# A nanobody against a bacterial DUF433 protein

The surface considered here belongs to a bacterial DUF433 domain-containing protein. It comprises a long helical face of aromatic, aliphatic and charged side chains, part of a neighbouring helix, and short strands and loops near the amino terminus.

Target sequence: MTKEYIEKRDGAYFIKGSRVSLDSIVYSFLEGVSPESIVQSFPVLTLEEVYGAITYYLANQTEIDDYLREGELLYEKLREASLKDNQSILEKVRKARQVTR

Starting nanobody (VHH) sequence: EVQLVESGGGLVQAGGSLRLFCAASGFTVSSSTVAWLRQAPGKRREWVALITTGGTTAYADSVKDRFTISRDNAKNTVSLQMNSLKPEDTAIYFCARHDDGFHWLWGQGTQVTVSS

Predicted starting complex, target first:
Amino acid sequence: MTKEYIEKRDGAYFIKGSRVSLDSIVYSFLEGVSPESIVQSFPVLTLEEVYGAITYYLANQTEIDDYLREGELLYEKLREASLKDNQSILEKVRKARQVTR
Amino acid sequence: EVQLVESGGGLVQAGGSLRLFCAASGFTVSSSTVAWLRQAPGKRREWVALITTGGTTAYADSVKDRFTISRDNAKNTVSLQMNSLKPEDTAIYFCARHDDGFHWLWGQGTQVTVSS
């Protein structure tokens, strides 16, 4: 068995040993951001861990794409519902979506 | 340790009612947005309902006026009252919470089967 980079916790995917979501790395990768630039945004991670996350995604694209789509749908519905409730929550969600995309 | 556990699923005849529960541990249900989703055999998981921290509810068009999401802070649960059930409502139902890390955490699901 080779080194494992991703763990699944509470139905979500994380870089093993960190609180960094696979979502964050995958969205940056799909926008064309280099692994070297990605790691600068996540100083808790090594470049190896960033490449490991990208490789995991490429090896499991259908599963991860479906998972990401579910989160995107829920984000859209949360945004619609929260416009009346809490502006600070909306700003946090917008920031996170910008970083993860 | 954060966990979501769904319960209340089962077999029910069309036109009947069923109430699902999402029990939370490791967080307070009023401090997070909680949602219900469902996945029918061979289909993608779809959104059903959500309740925000402020108490605002939202529903998918297909379940609007038949399903009601509610929150019980004393029991730390979120529930989904499902009325006028149809065979097309047959699915595994999941609850999910919005994490401070800006992603969603999921339970394992409960089966609902609506027979004709």
């Amino acid at each position: 068995m080779t080194k494992e980079y991703i763990e699944k916790r509470d139905g979500a995917y994380f870089i093993k040993g960190s609180r960094v979501s696979l979502d964050s790395i995958v969205y940056s990768f799909l926008e064309g951001v280099s692994p070297e630039s990605i790691v600068q945004s996540f100083p808790v991670l090594t470049l190896e861990e960033v490449y490991g996350a990208i490789t995991y995604y490429l090896a499991n694209q259908t599963e991860i794409d479906d998972y990401l789509r579910e989160g995107e749908l829920l984000y859209e519905k949360l945004r619609e519902a929260s416009l009346k409730d809490n502006q600070s929550i909306l700003e946090k969600v917008r920031k996170a979506r910008q970083v993860t995309r | 340790e954060v966990q979501l556990v769904e319960s209340g699923g089962g077999l029910v005849q069309a036109g009947g009612s069923l109430r699902l529960f999402c029990a939370a541990s490791g967080f307070t249900v009023s401090s997070s947005t909680v949602a219900w989703l469902r996945q029918a055999p061979g289909k993608r998981r779809e959104w059903v309902a959500l309740i925000t921290t402020g108490g605002t509810t939202a529903y998918a068009d297909s379940v609007k006026d038949r399903f009601t999401i509610s929150r019980d802070n004393a029991k730390n649960t979120v529930s989904l009252q499902m009325n006028s059930l149809k065979p097309e409502d047959t699915a595994i139902y999941f609850c999910a919470r919005h994490d401070d890390g800006f992603h969603w955490l999921w339970g394992q699901g409960t089966q609902v089967t609506v027979s004709s």

Residues are numbered sequentially along each chain, without an antibody numbering scheme. All structures and binding outcomes were predicted by computation, and none was measured. Each variant was built on and compared with the baseline, the best design up to that point. The starting nanobody had no reliably predicted position on the target.

## The binder's three CDR loops

Introducing Gly55Asp + Thr56Met into CDR2 lowered the predicted affinity. The pair added a charge and a longer, nonpolar side chain, but neither version docked convincingly, so contacts could not explain the decline.

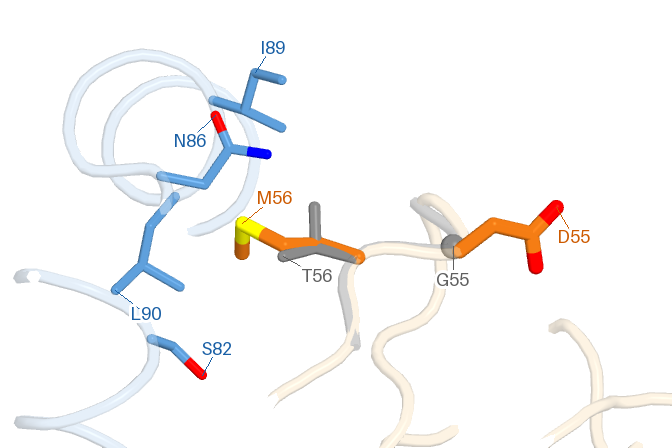
Gly55Asp + Thr56Met near target Ser82, Asn86, Ile89 and Leu90, with the old binder laid onto the new pose (old side chains gray, new orange, target blue). Dashes in these pictures mark polar contacts in a single prediction; the text follows the consensus of the predictions, so the two can differ.

Following Ala35Trp + Trp104Tyr, the complex showed impaired predicted binding. CDR1 gained bulk while CDR3 received a smaller, more polar ring. Placement remained uncertain, and neither mutation could be singled out.

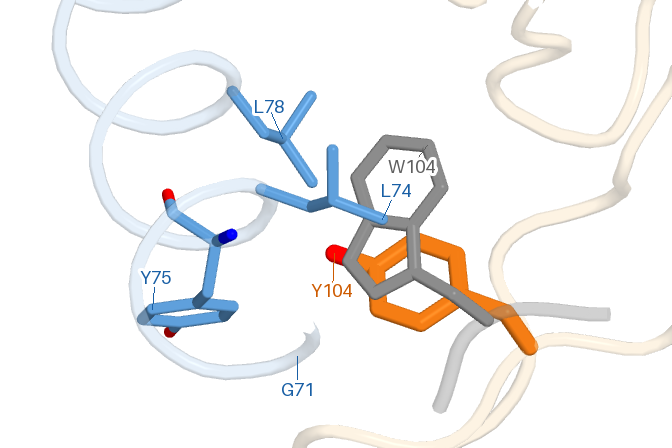
Trp104Tyr beside target Gly71, Leu74, Tyr75 and Leu78.

When Phe102Gly was made, modelled recognition of the target deteriorated. The mutation removed an aromatic ring from CDR3 and probably loosened the loop, but there was still no dependable structure to interpret.

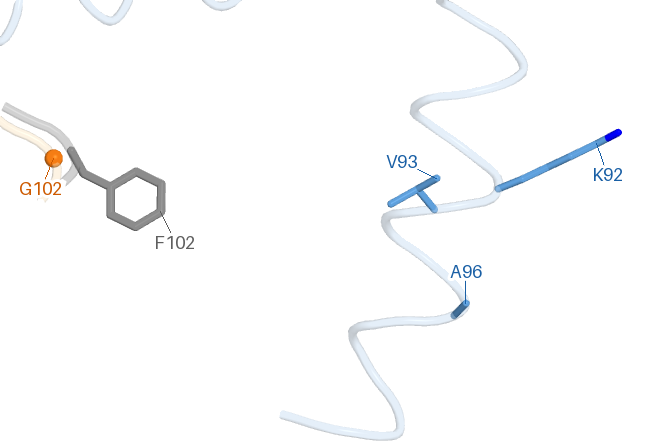
Phe102Gly near target Lys92, Val93 and Ala96.

With Asp100Glu, the binder was expected to bind far more tightly, and this variant became the baseline. The nanobody now adopted a credible position, yet Glu100 made no consistent contact with the target. The extra methylene, which preserved the charge, may have acted indirectly through the shape of CDR3.

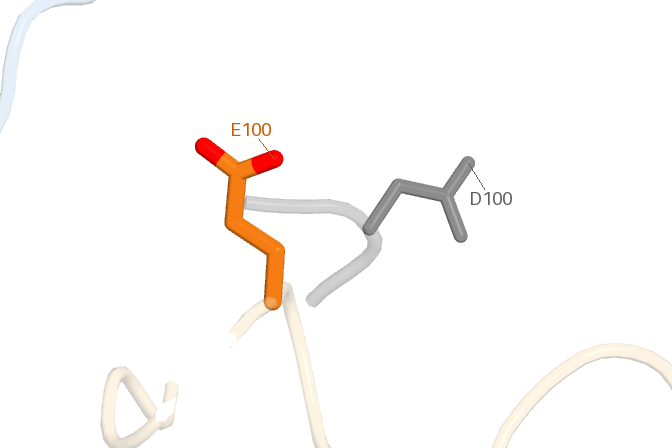
Asp100Glu with the old binder laid onto the new pose, and no target residue close enough to be drawn.

## The long helix and its margins

Introducing Leu50Glu + His98Ile sharply lowered the predicted affinity. In the baseline, Leu50 of CDR2 lay against target Lys77, and His98 of CDR3 against target Tyr75 and Leu78; the variant could not be placed reliably. Glutamate might have seemed a natural partner for lysine, but leucine can cover the lysine's hydrocarbon stem without burying a charge. Losing that cover, the histidine ring, or both could have been responsible.

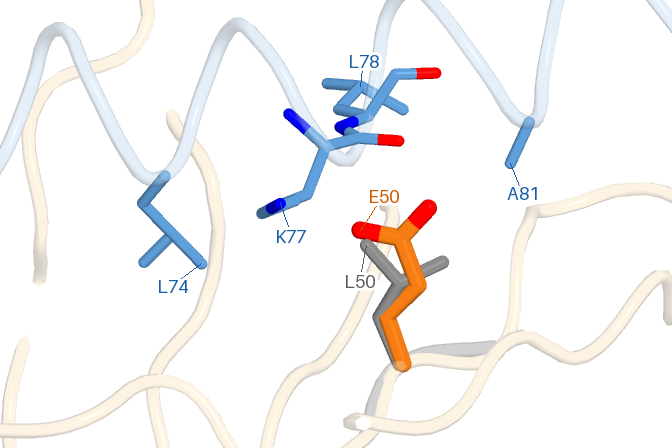
Leu50Glu laid onto the earlier design's pose, near target Leu74, Lys77, Leu78 and Ala81.

Following His103Thr + Trp104Phe in CDR3, predicted binding improved, and both mutations were carried forward. His103 had rested against target Ala12, Phe14, Ser21 and Asp23, whereas Thr103 formed a hydrogen bond to Asp23. Phe104 gave up the tryptophan's hydrogen bond to the target's Gly71 backbone, but kept contact with Gly71, Leu74 and Leu78 and added Tyr75. Because glycine has no side chain, it plausibly leaves a hollow in the helix that suits a flat ring. Elsewhere, binder Thr56 reached target Lys84, and binder Ala35 left target Leu74. The gain could not be divided between the two mutations.

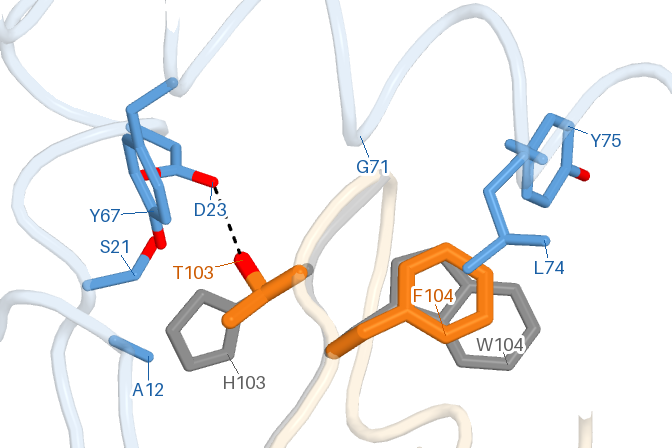
His103Thr + Trp104Phe among target Ala12, Ser21, Asp23, Gly71, Leu74 and Tyr75.

When Thr33Ser was made in CDR1, modelled recognition continued essentially unaltered, and the baseline was retained. Serine touched target Leu78 as threonine had, suggesting that the methyl group was dispensable. Binder Phe104 lost its own contact with Leu78 at no evident cost.

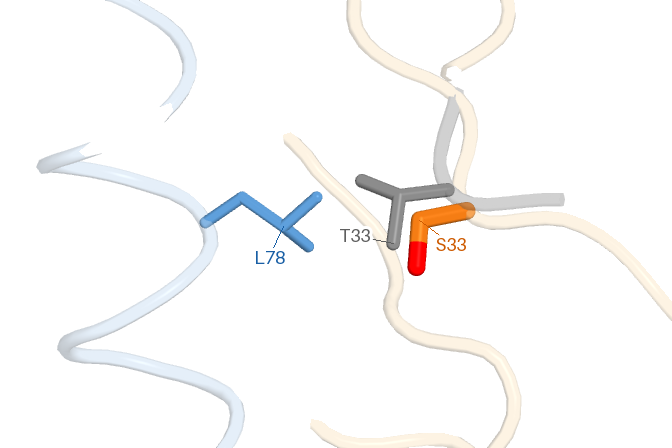
Thr33Ser beside target Leu78.

With Gly54Ser in CDR2, the binder was expected to bind much less tightly. Gly54 had only grazed target Asp85, and serine formed a hydrogen bond to it. Binder Ala35 also regained target Leu74, but Thr56 separated from target Lys84 and Phe104 from target Leu78. These shifts hardly accounted for so large a loss; the loop may have needed a backbone conformation that favors glycine.

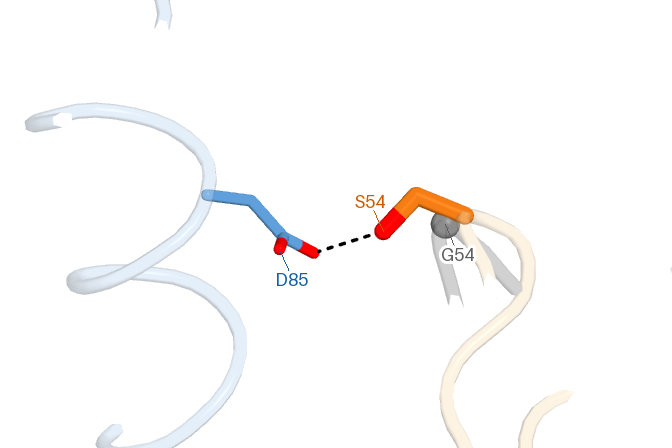
Gly54Ser beside target Asp85.

## The CDR3 tip and the CDR2 edge

Introducing Gly101Leu greatly reduced the predicted affinity. Gly101 had made only glancing contact with target Tyr75, and with leucine the binder no longer settled into a reliable position. A bulky side chain may have crowded the interface or prevented the CDR3 turn.

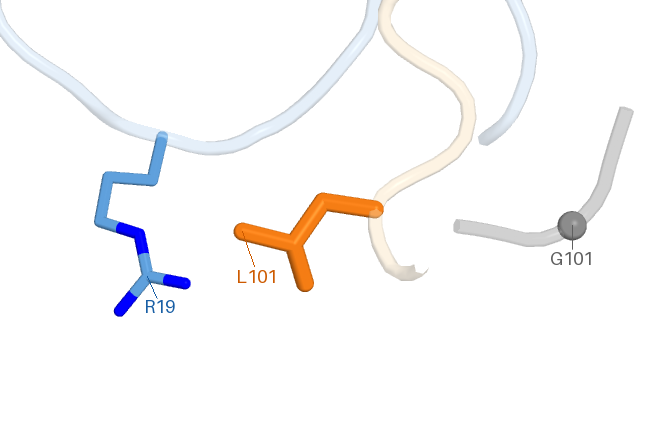
Gly101Leu laid onto the earlier design's pose, near target Arg19.

Following Phe102Tyr + Phe104Leu, predicted binding was severely impaired. Phe102 had nestled against target Tyr27, Glu72 and Tyr75, and Phe104 against target Gly71, Leu74, Tyr75 and Leu78. With a hydroxyl added to one ring and the other ring removed, docking became uncertain. This variant alone could not show which change mattered.

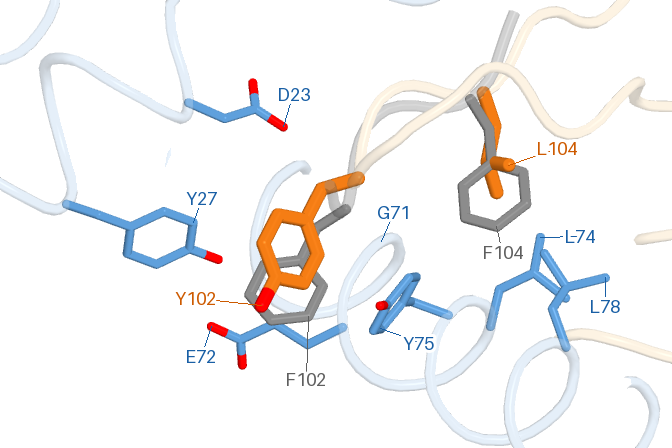
Phe102Tyr + Phe104Leu among target Tyr27, Gly71, Glu72, Leu74, Tyr75 and Leu78.

When Thr53Val + His98Tyr was made, modelled recognition deteriorated greatly, and no trustworthy placement emerged. Thr53 had merely brushed target Asp85, while His98 had sat against target Tyr75 and Leu78. Both replacements of His98 had thus accompanied large losses, hinting that its compact polar ring fitted best, although neither was tested alone.

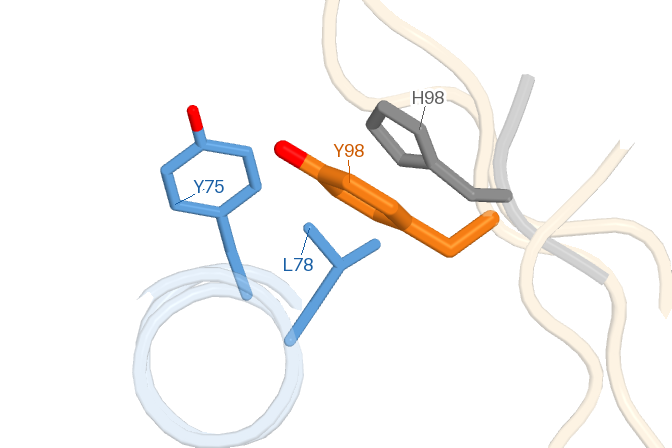
His98Tyr laid onto the earlier design's pose, beside target Tyr75 and Leu78.

With Thr56Arg, the binder was expected to bind less tightly. Thr56 had lain against target Ala81 and Lys84 while hydrogen bonding to Asp85. Arginine formed a salt bridge with Asp85 but lost the other two partners. An exposed ion pair on a long, flexible side chain apparently did not compensate for the close fit of threonine.

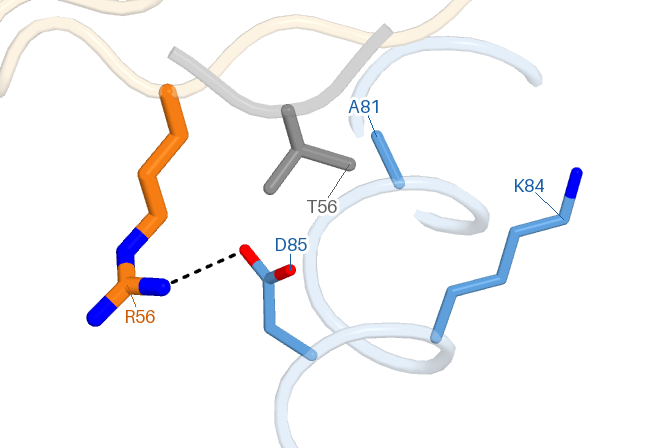
Thr56Arg near target Ala81, Lys84 and Asp85.

## CDR3 between strand and helices

Introducing Asp99Leu raised the predicted affinity, and the mutation joined the baseline. Asp99 had scarcely reached Phe14 on a target strand, whereas leucine packed against its ring. Replacing a carboxylate with hydrocarbon probably gave this aromatic surface a more compatible neighbour.

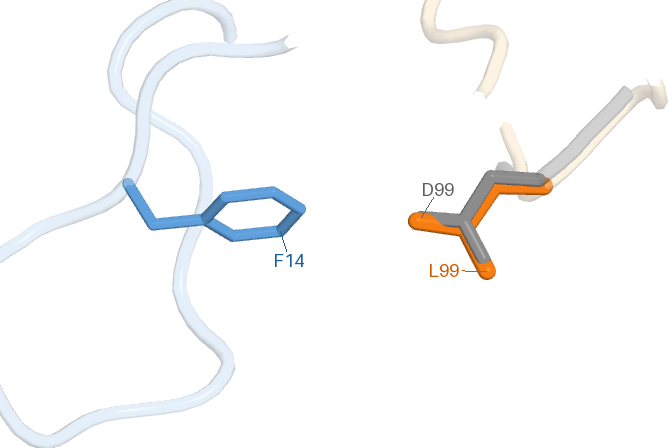
Asp99Leu beside target Phe14.

Following Thr103Pro, predicted binding was greatly impaired, and the binder's position became doubtful. Proline lacks the hydroxyl that could serve threonine's hydrogen bond to target Asp23. It also restricts the backbone, so the loss may have reflected loop distortion as well.

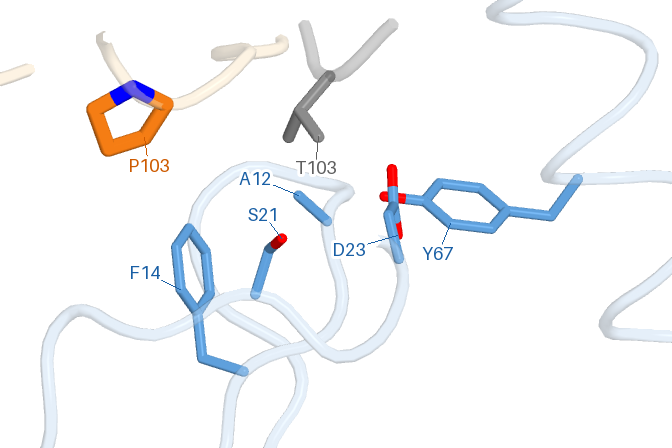
Thr103Pro laid onto the earlier design's pose, near target Ala12, Phe14, Ser21, Asp23 and Tyr67.

When Phe104Leu was made alone, modelled recognition deteriorated sharply. The ring's contacts with target Gly71, Leu74, Tyr75 and Leu78 gave way to uncertain docking. Hydrophobicity was apparently insufficient without a broad, flat side chain. This mutation could therefore have explained the earlier result with Phe102Tyr + Phe104Leu, leaving the effect of Tyr102 unknown.

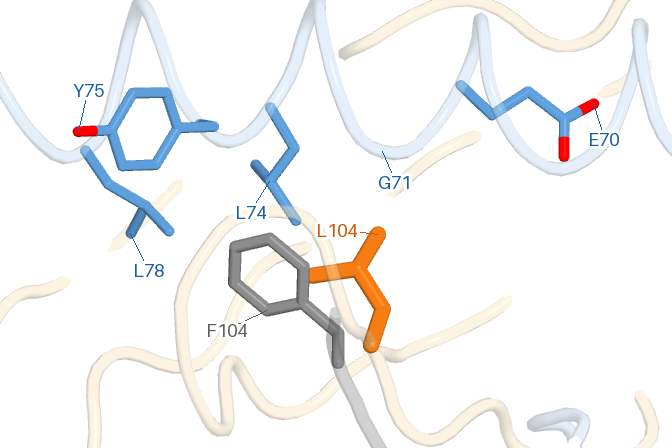
Phe104Leu near target Glu70, Gly71, Leu74, Tyr75 and Leu78.

With Phe102Gly, now made in a well-positioned baseline, the binder was expected to bind far less tightly. Glycine kept no stable contact where the ring had met target Tyr27, Glu72 and Tyr75. Binder Thr103 gained target Ser21, while framework Trp106 lost target Glu70. The decline agreed with that in the starting design and suggested that the ring anchored CDR3 across the two helices.

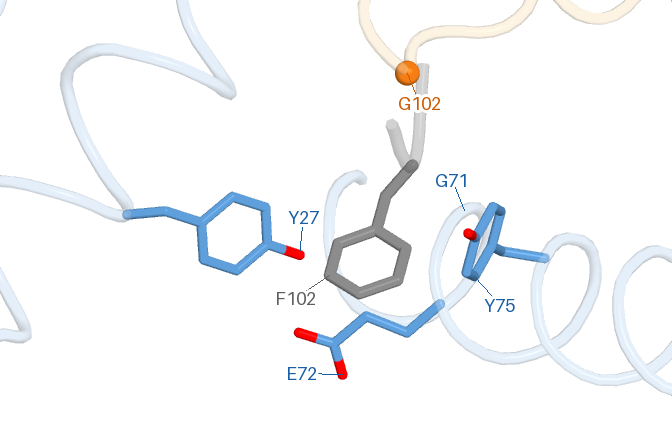
Phe102Gly near target Tyr27, Gly71, Glu72 and Tyr75.

Introducing Thr53Arg + Phe104Ile lowered the predicted affinity substantially. Thr53 had no persistent contact in this baseline, and arginine only skimmed target Asp85. Of the phenylalanine's partners, Ile104 retained just Leu74. Binder Leu50 and Thr103 gained packing against target Leu78 and Asp23, respectively, while Trp47 lost target Leu74. The result fitted a need for a ring at position 104, though Arg53 may have contributed.

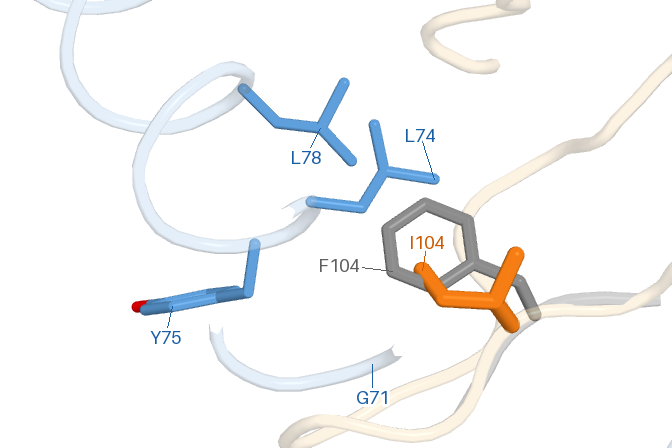
Phe104Ile beside target Gly71, Leu74, Tyr75 and Leu78.

Following Leu99Tyr, predicted binding was about unchanged, and leucine was retained. Tyrosine preserved the contact with target Phe14 and added a hydrogen bond to the target's Arg19 backbone. Covering Phe14 seemed to matter more than the choice of side chain that did so.

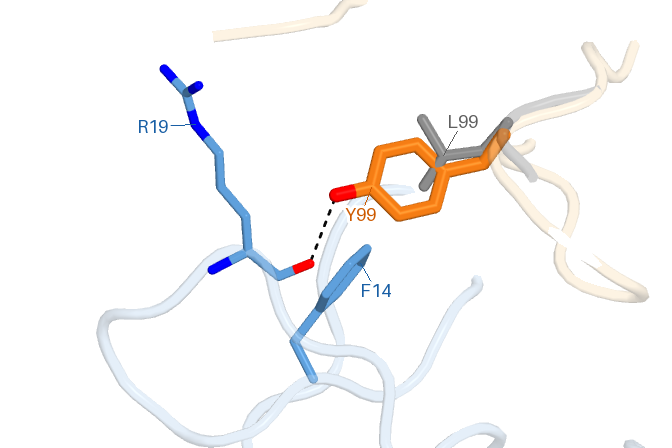
Leu99Tyr near target Phe14 and Arg19.

## The assembled interface

The best design carried Asp99Leu + Asp100Glu + His103Thr + Trp104Phe, all in CDR3. It had a confidently modelled interface and was predicted to bind far better than the starting nanobody.

Final sequence: EVQLVESGGGLVQAGGSLRLFCAASGFTVSSSTVAWLRQAPGKRREWVALITTGGTTAYADSVKDRFTISRDNAKNTVSLQMNSLKPEDTAIYFCARHLEGFTFLWGQGTQVTVSS

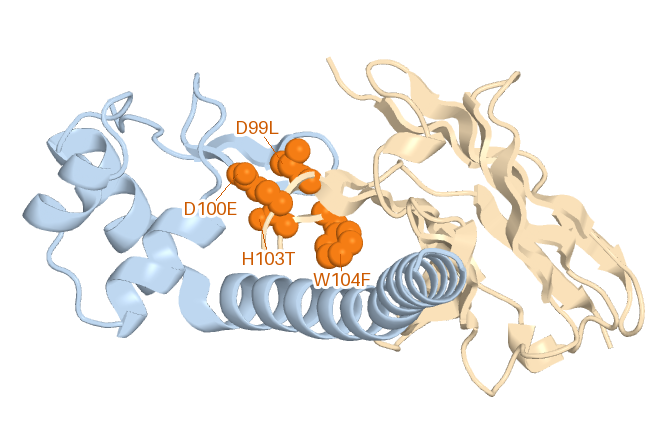
The whole final complex, with the target pale blue, the binder pale orange and side chains that differ from the start as orange spheres.

The predictions favored aromatic rings at binder positions 102 and 104, with phenylalanines flanking target Tyr75 and the latter covering Gly71, Leu74 and Leu78. They also favored leucine or tyrosine at 99 against target Phe14, a small hydrogen-bond donor at 103 facing target Asp23, and glutamate over aspartate at 100, for reasons the contacts left unexplained. Along the long helix, compact threonine suited position 56 beside target Ala81, Lys84 and Asp85, and either threonine or serine served at 33. Leu50 and His98 appeared worth keeping, on evidence from paired mutations only.

Other modelled contacts were never tested by mutation. Binder Leu37 and Trp47 covered target Leu74, Arg45 formed a salt bridge with Glu70, Thr52 hydrogen bonded to Asp85, Leu105 met Asp10 and Phe14, and Trp106 made a backbone hydrogen bond with Asp10.

The predictions argued against replacing the binder's Gly54 or Gly101, placing proline at 103, or removing the ring at 102 or 104. They also cautioned against pursuing polar contacts for their own sake, since the new bonds from Ser54, Arg56 and Tyr99 brought no predicted gain.